# Reading a minibinder interface on a Streptomyces AcrR-family regulator

The binder covers a target helix with many small or nonpolar side chains, the alanine- and proline-rich tail that follows it, and a neighboring loop containing two cysteines. This surface belongs to an AcrR-family DNA-binding transcriptional regulator from Streptomyces, and the sequence shown may be one domain of it.

Target: MPTARESLLKAARAAVHARPWQGVRMVDVAAAAGVSRQTLYNEFGDKAGLGAALMEQCVRGLLRGLEEHLRHDERTSDEEALAAAADWMVIAARGDRLVRASLTGCRCPGVPGPPPDPGSLLAQLRDRAVRTLSGPHGSSDEALPHRCETALRLALSHVVAPAAA

Starting binder: MLKIMKAQLANLPKYIKMLERELKKVKRKIAKGNSPEYEDEKALLQEKLITAQILHALLAAYVAEYERALNS

This is the structural model for those sequences.
């Protein structure tokens, strides 16, 4: 059975997907989660606390998802795996304002909480990609971190603007 | 890779101009008669515009650094 905290996060995530955060009402989130507003307050303090929890969940999910998409079968080259994971990241960001805000540092009213510093998150994504592609033995390829960072930064540029037709 | 990045760097201003035009249209609609739907549309376009401006600046800075590294 899901906890009240889990149910509230799920309801809030669905709500922010449907409309900007400033238009999301805590009474509606609590109702969708099947709990009282007092329970929401007890779990998160206030709307800002729930928003911060959503952003933290988003960042953890992005790091985990990148790693998972890099771990394809061994027929796939590192370059192919990196391209596929970057494509996944772009699709995720285009569909989710929380992912976009996390990757860009945007502090728009539609975003539920302060995003991470985008330079710090990008470095974490790069480092995670390097570790995943290097495997348990590590890699002597000095260019791998640069290739990962370049691929991620190019992917980031596509989050709102696809390649010119 | 540099060529691909430069192509996207040239594309972002075109996308930003498109977003600016759409935002002006929504602002004119609001001036004629506001609604919650128009306010939501405005907020989304402002978010997209700010995001695109940030991404343009980030890519521009990275391309400049990339070129300096190639020339050093």
């Amino acid at each position: 059975m899901p906890t009240a905290r889990e149910s509230l996060l799920k309801a809030a995530r669905a709500a922010v997907h449907a409309r900007p955060w400033q238009g999301v009402r805590m009474v509606d989130v609590a109702a969708a989660a099947g709990v009282s507003r007092q329970t929401l307050y007890n779990e998160f303090g206030d709307k800002a606390g729930l928003g911060a929890a959503l952003m933290e969940q988003c960042v953890r999910g992005l790091l985990r998802g990148l790693e998972e998409h890099l771990r394809h079968d061994e027929r796939t080259s590192d370059e192919e795996a990196l391209a596929a994971a970057a494509d996944w990241m772009v699709i995720a960001a285009r569909g989710d304002r929380l992912v976009r805000a996390s990757l860009t540092g945007c502090r728009c009213p539609g975003v539920p909480g302060p995003p991470p510093d985008p330079g710090s998150l990008l470095a974490q994504l790069r480092d995670r990609a390097v570790r995943t592609l290097s495997g348990p033995h590590g890699s002597s390829d000095e260019a791998l971190p640069h290739r990962c960072e370049t691929a991620l930064r190019l992917a980031l540029s596509h989050v709102v603007a696809p390649a010119a037709a | 890779m540099l060529k691909i990045m430069k192509a996207q760097l040239a594309n972002l201003p075109k996308y930003i101009k498109m977003l600016e035009r759409e935002l002006k249209k929504v602002k004119r609609k609001i001036a004629k008669g506001n609604s919650p739907e128009y306010e939501d549309e405005k907020a989304l376009l402002q978010e997209k515009l700010i995001t695109a401006q940030i991404l343009h600046a980030l890519l521009a800075a990275y391309v400049a650094e990339y070129e300096r590294a190639l020339n050093s």

The 72-residue binder meets this surface with two helices. All structures and effects on binding described here are computed, not measured. Each variant is built from and compared with the reference, meaning the best design up to that point.

## 1. L12F and L59F

Together, L12F and L59F give a large predicted gain. On binder helix 1, L12 contacts target A161, while F12 also reaches S157 and V160. On helix 2, F59 keeps the leucine's contact with target S157 and adds L154.

The two rings probably cover the surface around this small serine better than the leucines do, although their contributions cannot be separated. Other contacts shift too: binder L44 gains target C108 and P109, and binder Y15 loses target V160. Both substitutions enter the reference.

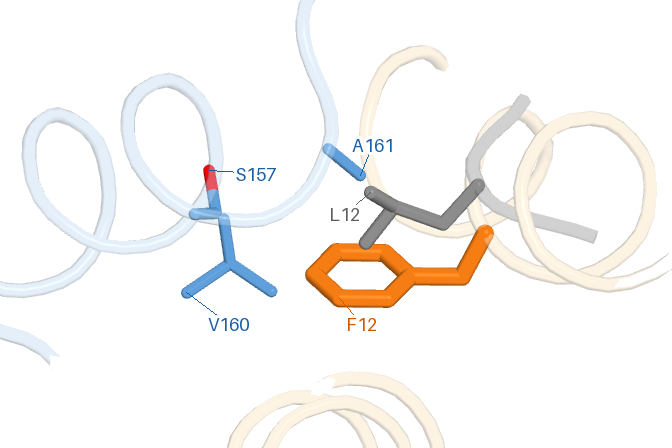
L12F beside target S157, V160 and A161, with the old side chain in gray, the new one in orange and target residues in blue. Only one of the repeated predictions is pictured each time, with dashes for its possible hydrogen bonds; only those that persist from model to model count as bonds in the text.

## 2. L55H and Y62R

The L55H and Y62R pair is predicted to be strongly deleterious. In the reference, these helix 2 positions both lie in the interface: L55 rests against target T104 and V160, while Y62 lies along target E149, T150 and R153 and hydrogen-bonds to T150.

The variant cannot be placed reliably, so its contacts are unknown. An arginine near target R153 could be repelled, and histidine is more polar than leucine, so either substitution could be responsible. Neither is kept.

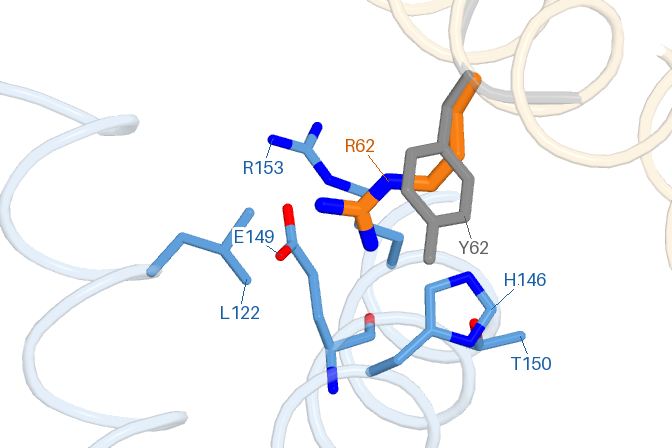
Y62R near target E149, T150 and R153, with the variant laid onto the reference pose.

## 3. A52I and F59Q

With A52I and F59Q, the design scores far below the reference and has no dependable binding pose. Glutamine removes the ring that covers target L154 and S157. Isoleucine adds branched bulk to helix 2 where alanine only grazes target V160. Lost packing and crowding are both plausible, and the reference stands.

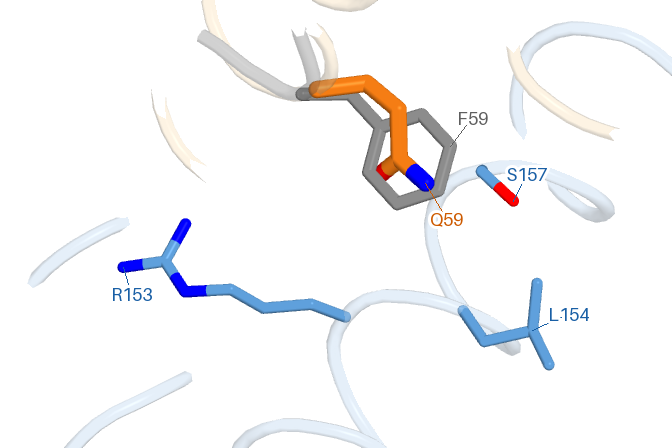
F59Q near target R153, L154 and S157, with the variant superimposed on the reference pose.

## 4. M5L and Q8A

Combining M5L and Q8A on helix 1 is predicted to be neutral. Binder Q8 hydrogen-bonds to target H158 and the backbone of S157 and A161, whereas alanine hardly reaches the surface. Binder L5 keeps the methionine's contact with target T150 and adds L154.

The added packing may offset the loss, or the glutamine's bonds may be worth little more than those it would make with water. The pair is not carried forward.

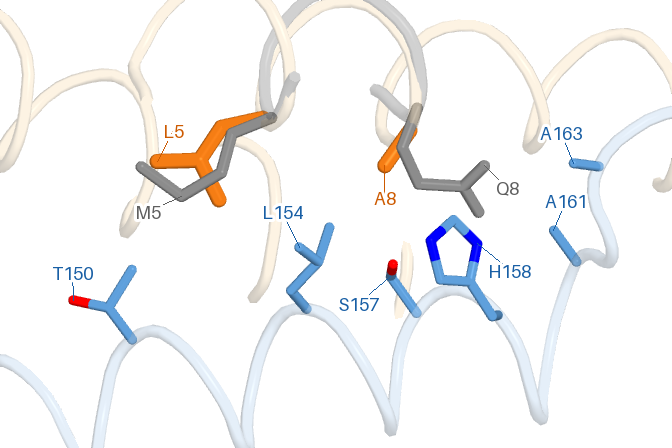
Q8A and M5L with target T150, L154, S157, H158 and A161.

## 5. D40F and K48L

D40F with K48L is predicted to be beneficial. D40 has no stable target contact, but F40 reaches target P20, P109 and G110, extending the interface along helix 2. Proline rings and exposed glycine backbone generally make good partners for an aromatic face.

Binder K48 only brushes target R100, while L48 settles against target C108. The gain could come from either new nonpolar contact or from removing a positive charge near the arginine. Both substitutions join the reference.

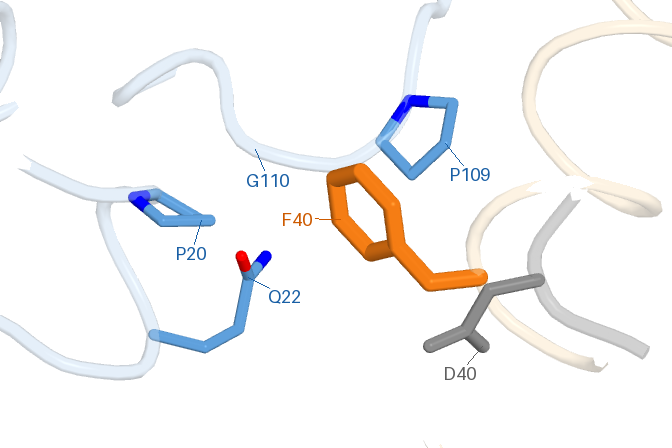
D40F with target P20, Q22, P109 and G110.

## 6. L48R

L48R is predicted to be harmless. It trades the leucine's contact with target C108 for a like charge near target R100. That looks unfavorable, though new hydrogen bonds from binder N11 to the target tail may compensate. This tolerance suggests that F40 supplies much of the previous gain. The reference keeps L48.

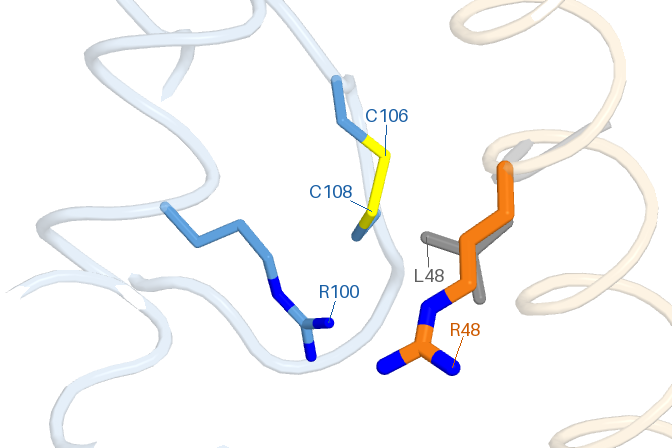
L48R beside target R100, C106 and C108.

## 7. L55H

On its own, L55H scores above the reference. Histidine preserves the leucine's contacts with target T104 and V160, adds L156, and hydrogen-bonds to the T104 backbone. It seems to suit a site where nonpolar side chains surround an available backbone group. Binder N11 also gains hydrogen bonds to the backbone of target A161 and P162.

This points to Y62R as the likelier problem in variant 2, although the backgrounds differ. H55 is carried forward.

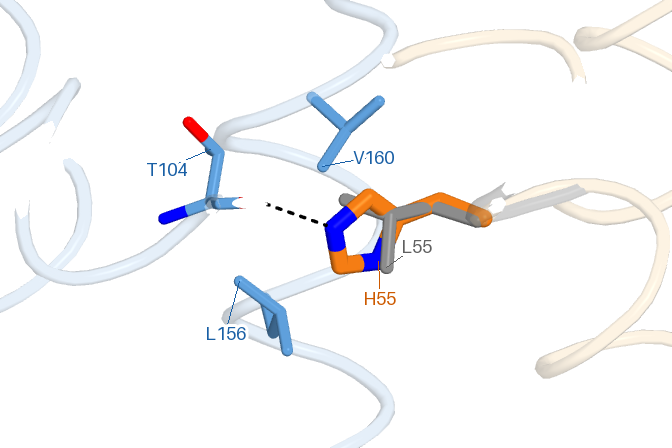
L55H among target T104, L156 and V160.

## 8. Q8M and A52F

Q8M plus A52F produces a large predicted loss, with no trustworthy pose to inspect. Methionine cannot reproduce the glutamine's hydrogen bonds to the target, but variant 4 gives those up without a net cost. Suspicion therefore also falls on the bulky ring at binder position 52, beside target V160. Both substitutions are dropped.

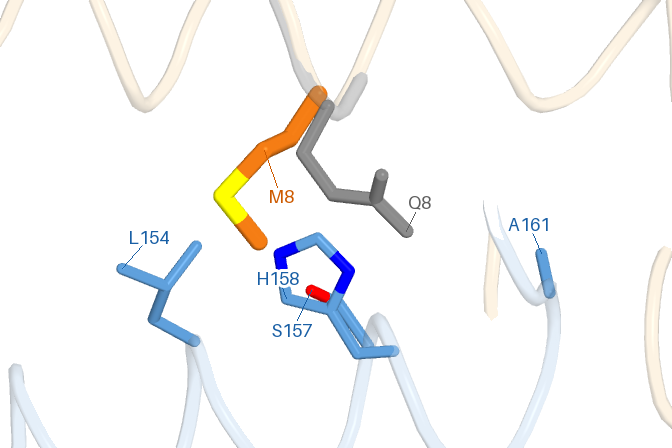
Q8M near target L154, S157, H158 and A161, with the variant overlaid on the reference pose.

## 9. A43E and Y66L

The variant carrying A43E and Y66L scores level with the reference. Like alanine, E43 only skims target P109. Near the end of helix 2, Y66 contacts target H146 and T150, while L66 retains just a glancing contact with H146. That peripheral packing appears dispensable, and the reference is unchanged.

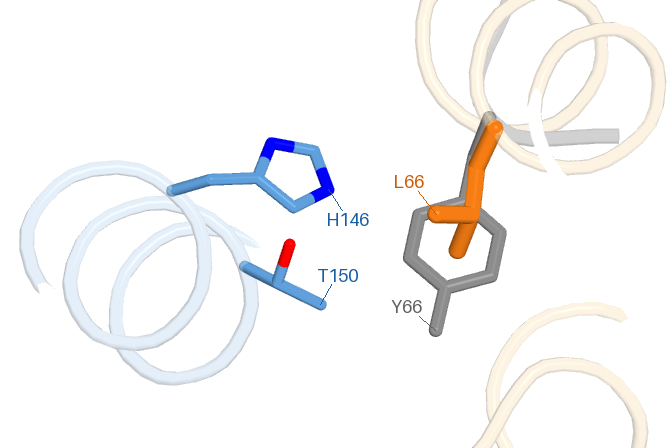
Y66L beside target H146 and T150.

## 10. Y15F

Y15F is expected to neither help nor hurt. Either ring on helix 1 lies against target A161 and P162, so the tyrosine hydroxyl seems to add little. Y15 stays.

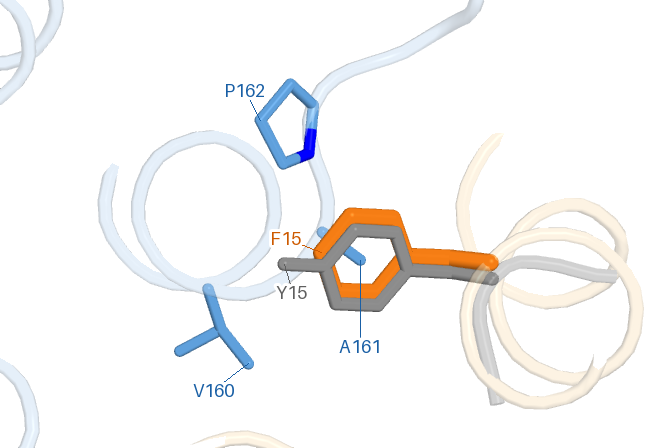
Y15F with target V160, A161 and P162.

## 11. A43T

The predicted effect of A43T is neutral. Threonine makes fuller contact with target P109 than alanine does, but this small addition at the rim apparently buries too little surface to matter. It is not retained.

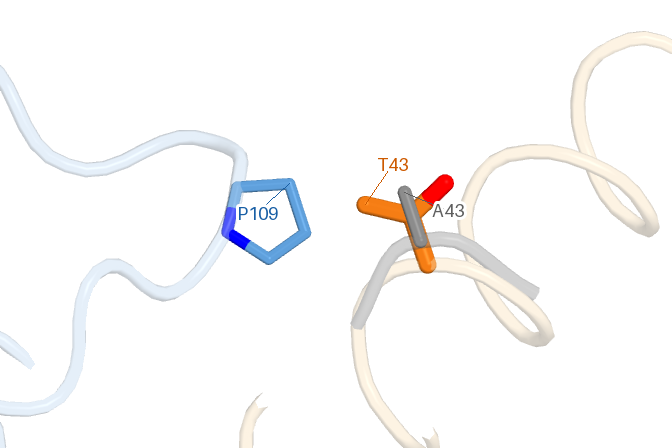
A43T next to target P109.

## 12. A43Y and H55N

A43Y together with H55N is predicted to be harmful. N55 still touches target V160 but loses the histidine's packing with T104 and L156 and its backbone hydrogen bond. Y43 leans on target P109, while binder F40 loses target G110.

Asparagine is probably too small to replace the histidine ring, although the tyrosine may also disturb F40. The reference keeps A43 and H55.

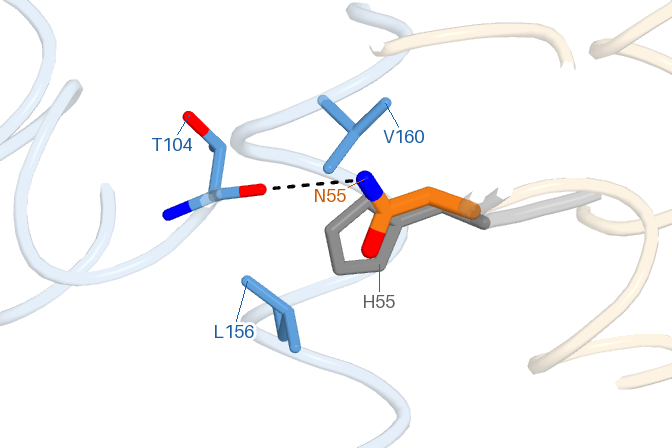
H55N among target T104, L156 and V160.

## 13. F12Y

F12Y scores about the same as the reference. Tyrosine covers target S157, V160 and A161 just as phenylalanine does, which suggests that the ring does the work and the hydroxyl is tolerated. F12 remains.

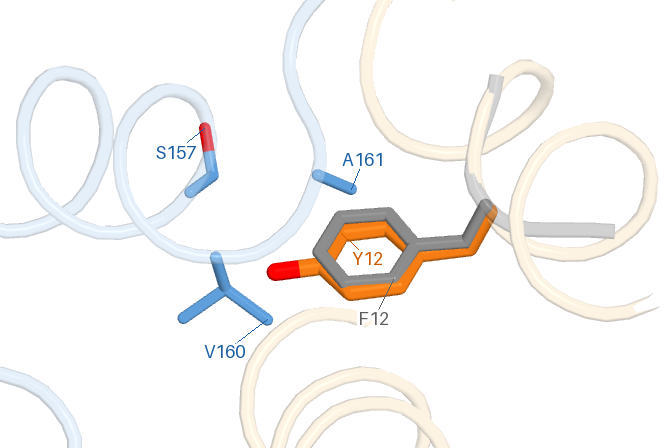
F12Y against target S157, V160 and A161.

## 14. T51Q and A52W

T51Q and A52W together are expected to hurt substantially. Q51 keeps the threonine's contact with target C106, and W52 presses against target V160 and hydrogen-bonds to its backbone. Binder Y15 and E47 gain hydrogen bonds to the target backbone, while binder N11 loses its own.

These contacts do not explain so large a loss. However, isoleucine, phenylalanine and tryptophan at position 52 all accompany large predicted losses, hinting that bulk there interferes with how the helices sit. The pair is rejected.

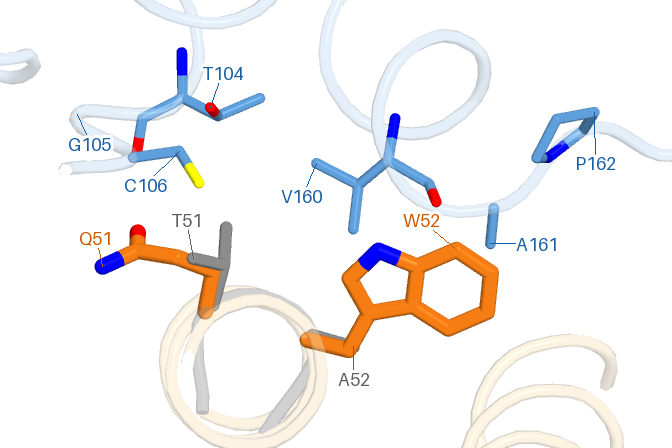
T51Q and A52W with target T104, C106, V160 and P162.

## 15. L44F and E47K

L44F with E47K brings no predicted gain or loss. F44 meets target C108 and P109, as leucine does. K47 keeps the glutamate's contacts with target R107 and C108 and adds P109. Tolerance of a charge reversal suggests that charge matters little here, unless the two effects cancel. Neither is adopted.

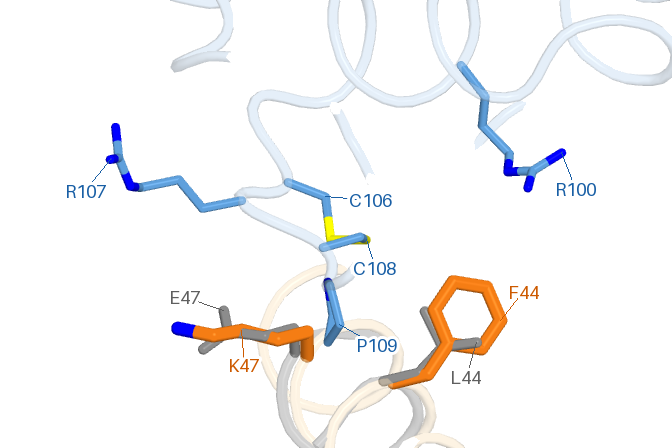
E47K and L44F near target R100, R107, C108 and P109.

## 16. Y15W and F40Y

The aromatic exchanges Y15W and F40Y are predicted to be harmless. W15 stays on target A161 and P162 and adds a hydrogen bond to the V160 backbone. Y40 stays on target P20, P109 and G110 and adds one to the P109 backbone. The new bonds may simply replace bonds to water, and the reference stands.

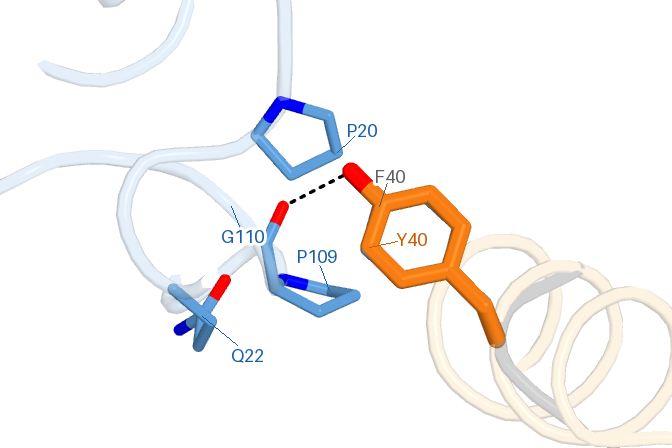
F40Y with target P20, Q22, P109 and G110.

## 17. Q8Y and F12M

Pairing Q8Y with F12M is predicted to be deleterious. Y8 loses the glutamine's hydrogen bonds and contacts only target L154. M12 holds on to target V160 but gives up S157 and A161. Both helix 1 positions thus withdraw from the same patch, which probably explains the loss. Neither substitution is kept.

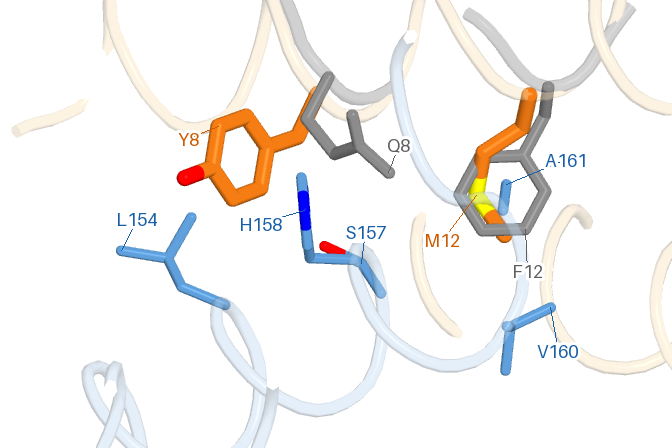
Q8Y and F12M with target L154, S157, H158, V160 and A161.

## 18. L44V

L44V is predicted to be neutral. The shorter valine keeps target P109 but no longer reaches C108. Taken with variant 15, this suggests that binder position 44 accepts nonpolar side chains of several sizes. L44 stays.

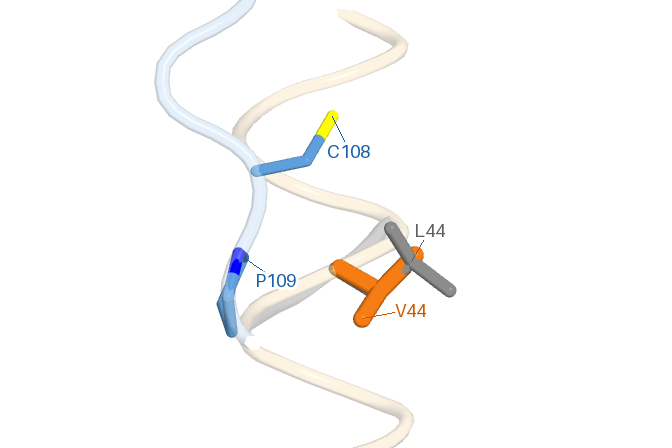
L44V beside target C108 and P109.

## 19. M5Y and N11W

With M5Y and N11W, the variant scores below the reference. Y5 adds contact with target L154 and a hydrogen bond to the T150 backbone. W11 preserves the asparagine's backbone hydrogen bonds and spreads over target A161, A163 and A164.

Elsewhere, binder M1 and Y66 lose target T150, and binder Y62 loses target E149. The larger side chains may gain local contacts at the expense of the overall fit. The pair is not carried forward.

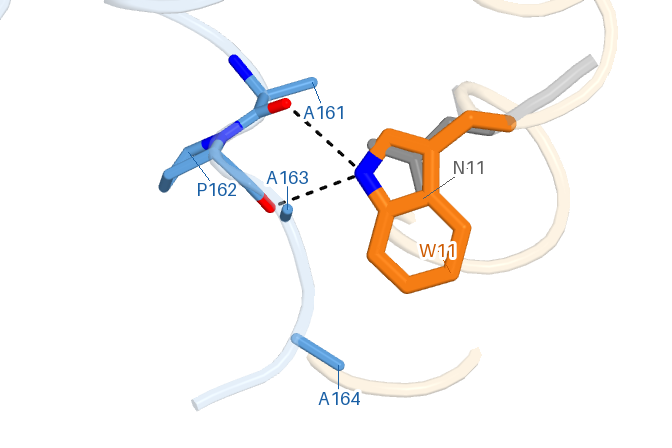
N11W along target A161, P162, A163 and A164.

## The resulting design

The best design overall is variant 7, which carries L12F, D40F, K48L, L55H and L59F. It scores far above the start, and its interface is predicted with confidence.

Final binder: MLKIMKAQLANFPKYIKMLERELKKVKRKIAKGNSPEYEFEKALLQELLITAQIHHALFAAYVAEYERALNS

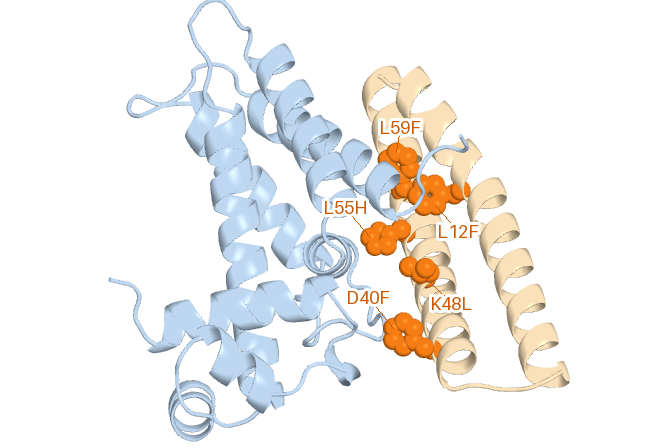
The final complex, with the target in pale blue, the binder in pale orange and side chains that differ from the start as orange spheres.

## What this target wants from a binder

The predictions favor aromatic rings at binder positions 12 and 59, which together cover target L154, S157, V160 and A161. They also favor a ring at position 40, against target P20, P109 and G110. Phenylalanine and tyrosine both appear suitable at 12 and 40. The clearest evidence for a single residue is for histidine at 55, which combines packing with a hydrogen bond to the target T104 backbone.

From paired substitutions only, the predictions also favor keeping binder Y62 and a small residue at 52. Glutamine is a sound choice at 8, although alanine is tolerated alongside M5L. Binder positions 15, 43, 44, 47, 48 and 66 each accept some change with little predicted effect.

The changes to avoid, all seen in pairs with predicted losses, are bulk at 52, arginine at 62, glutamine at 59 and asparagine at 55. The same caution applies to methionine or tyrosine at 8, methionine at 12, and large rings at 5 and 11 together. Extra contacts or hydrogen bonds at the rim do not reliably improve predicted binding.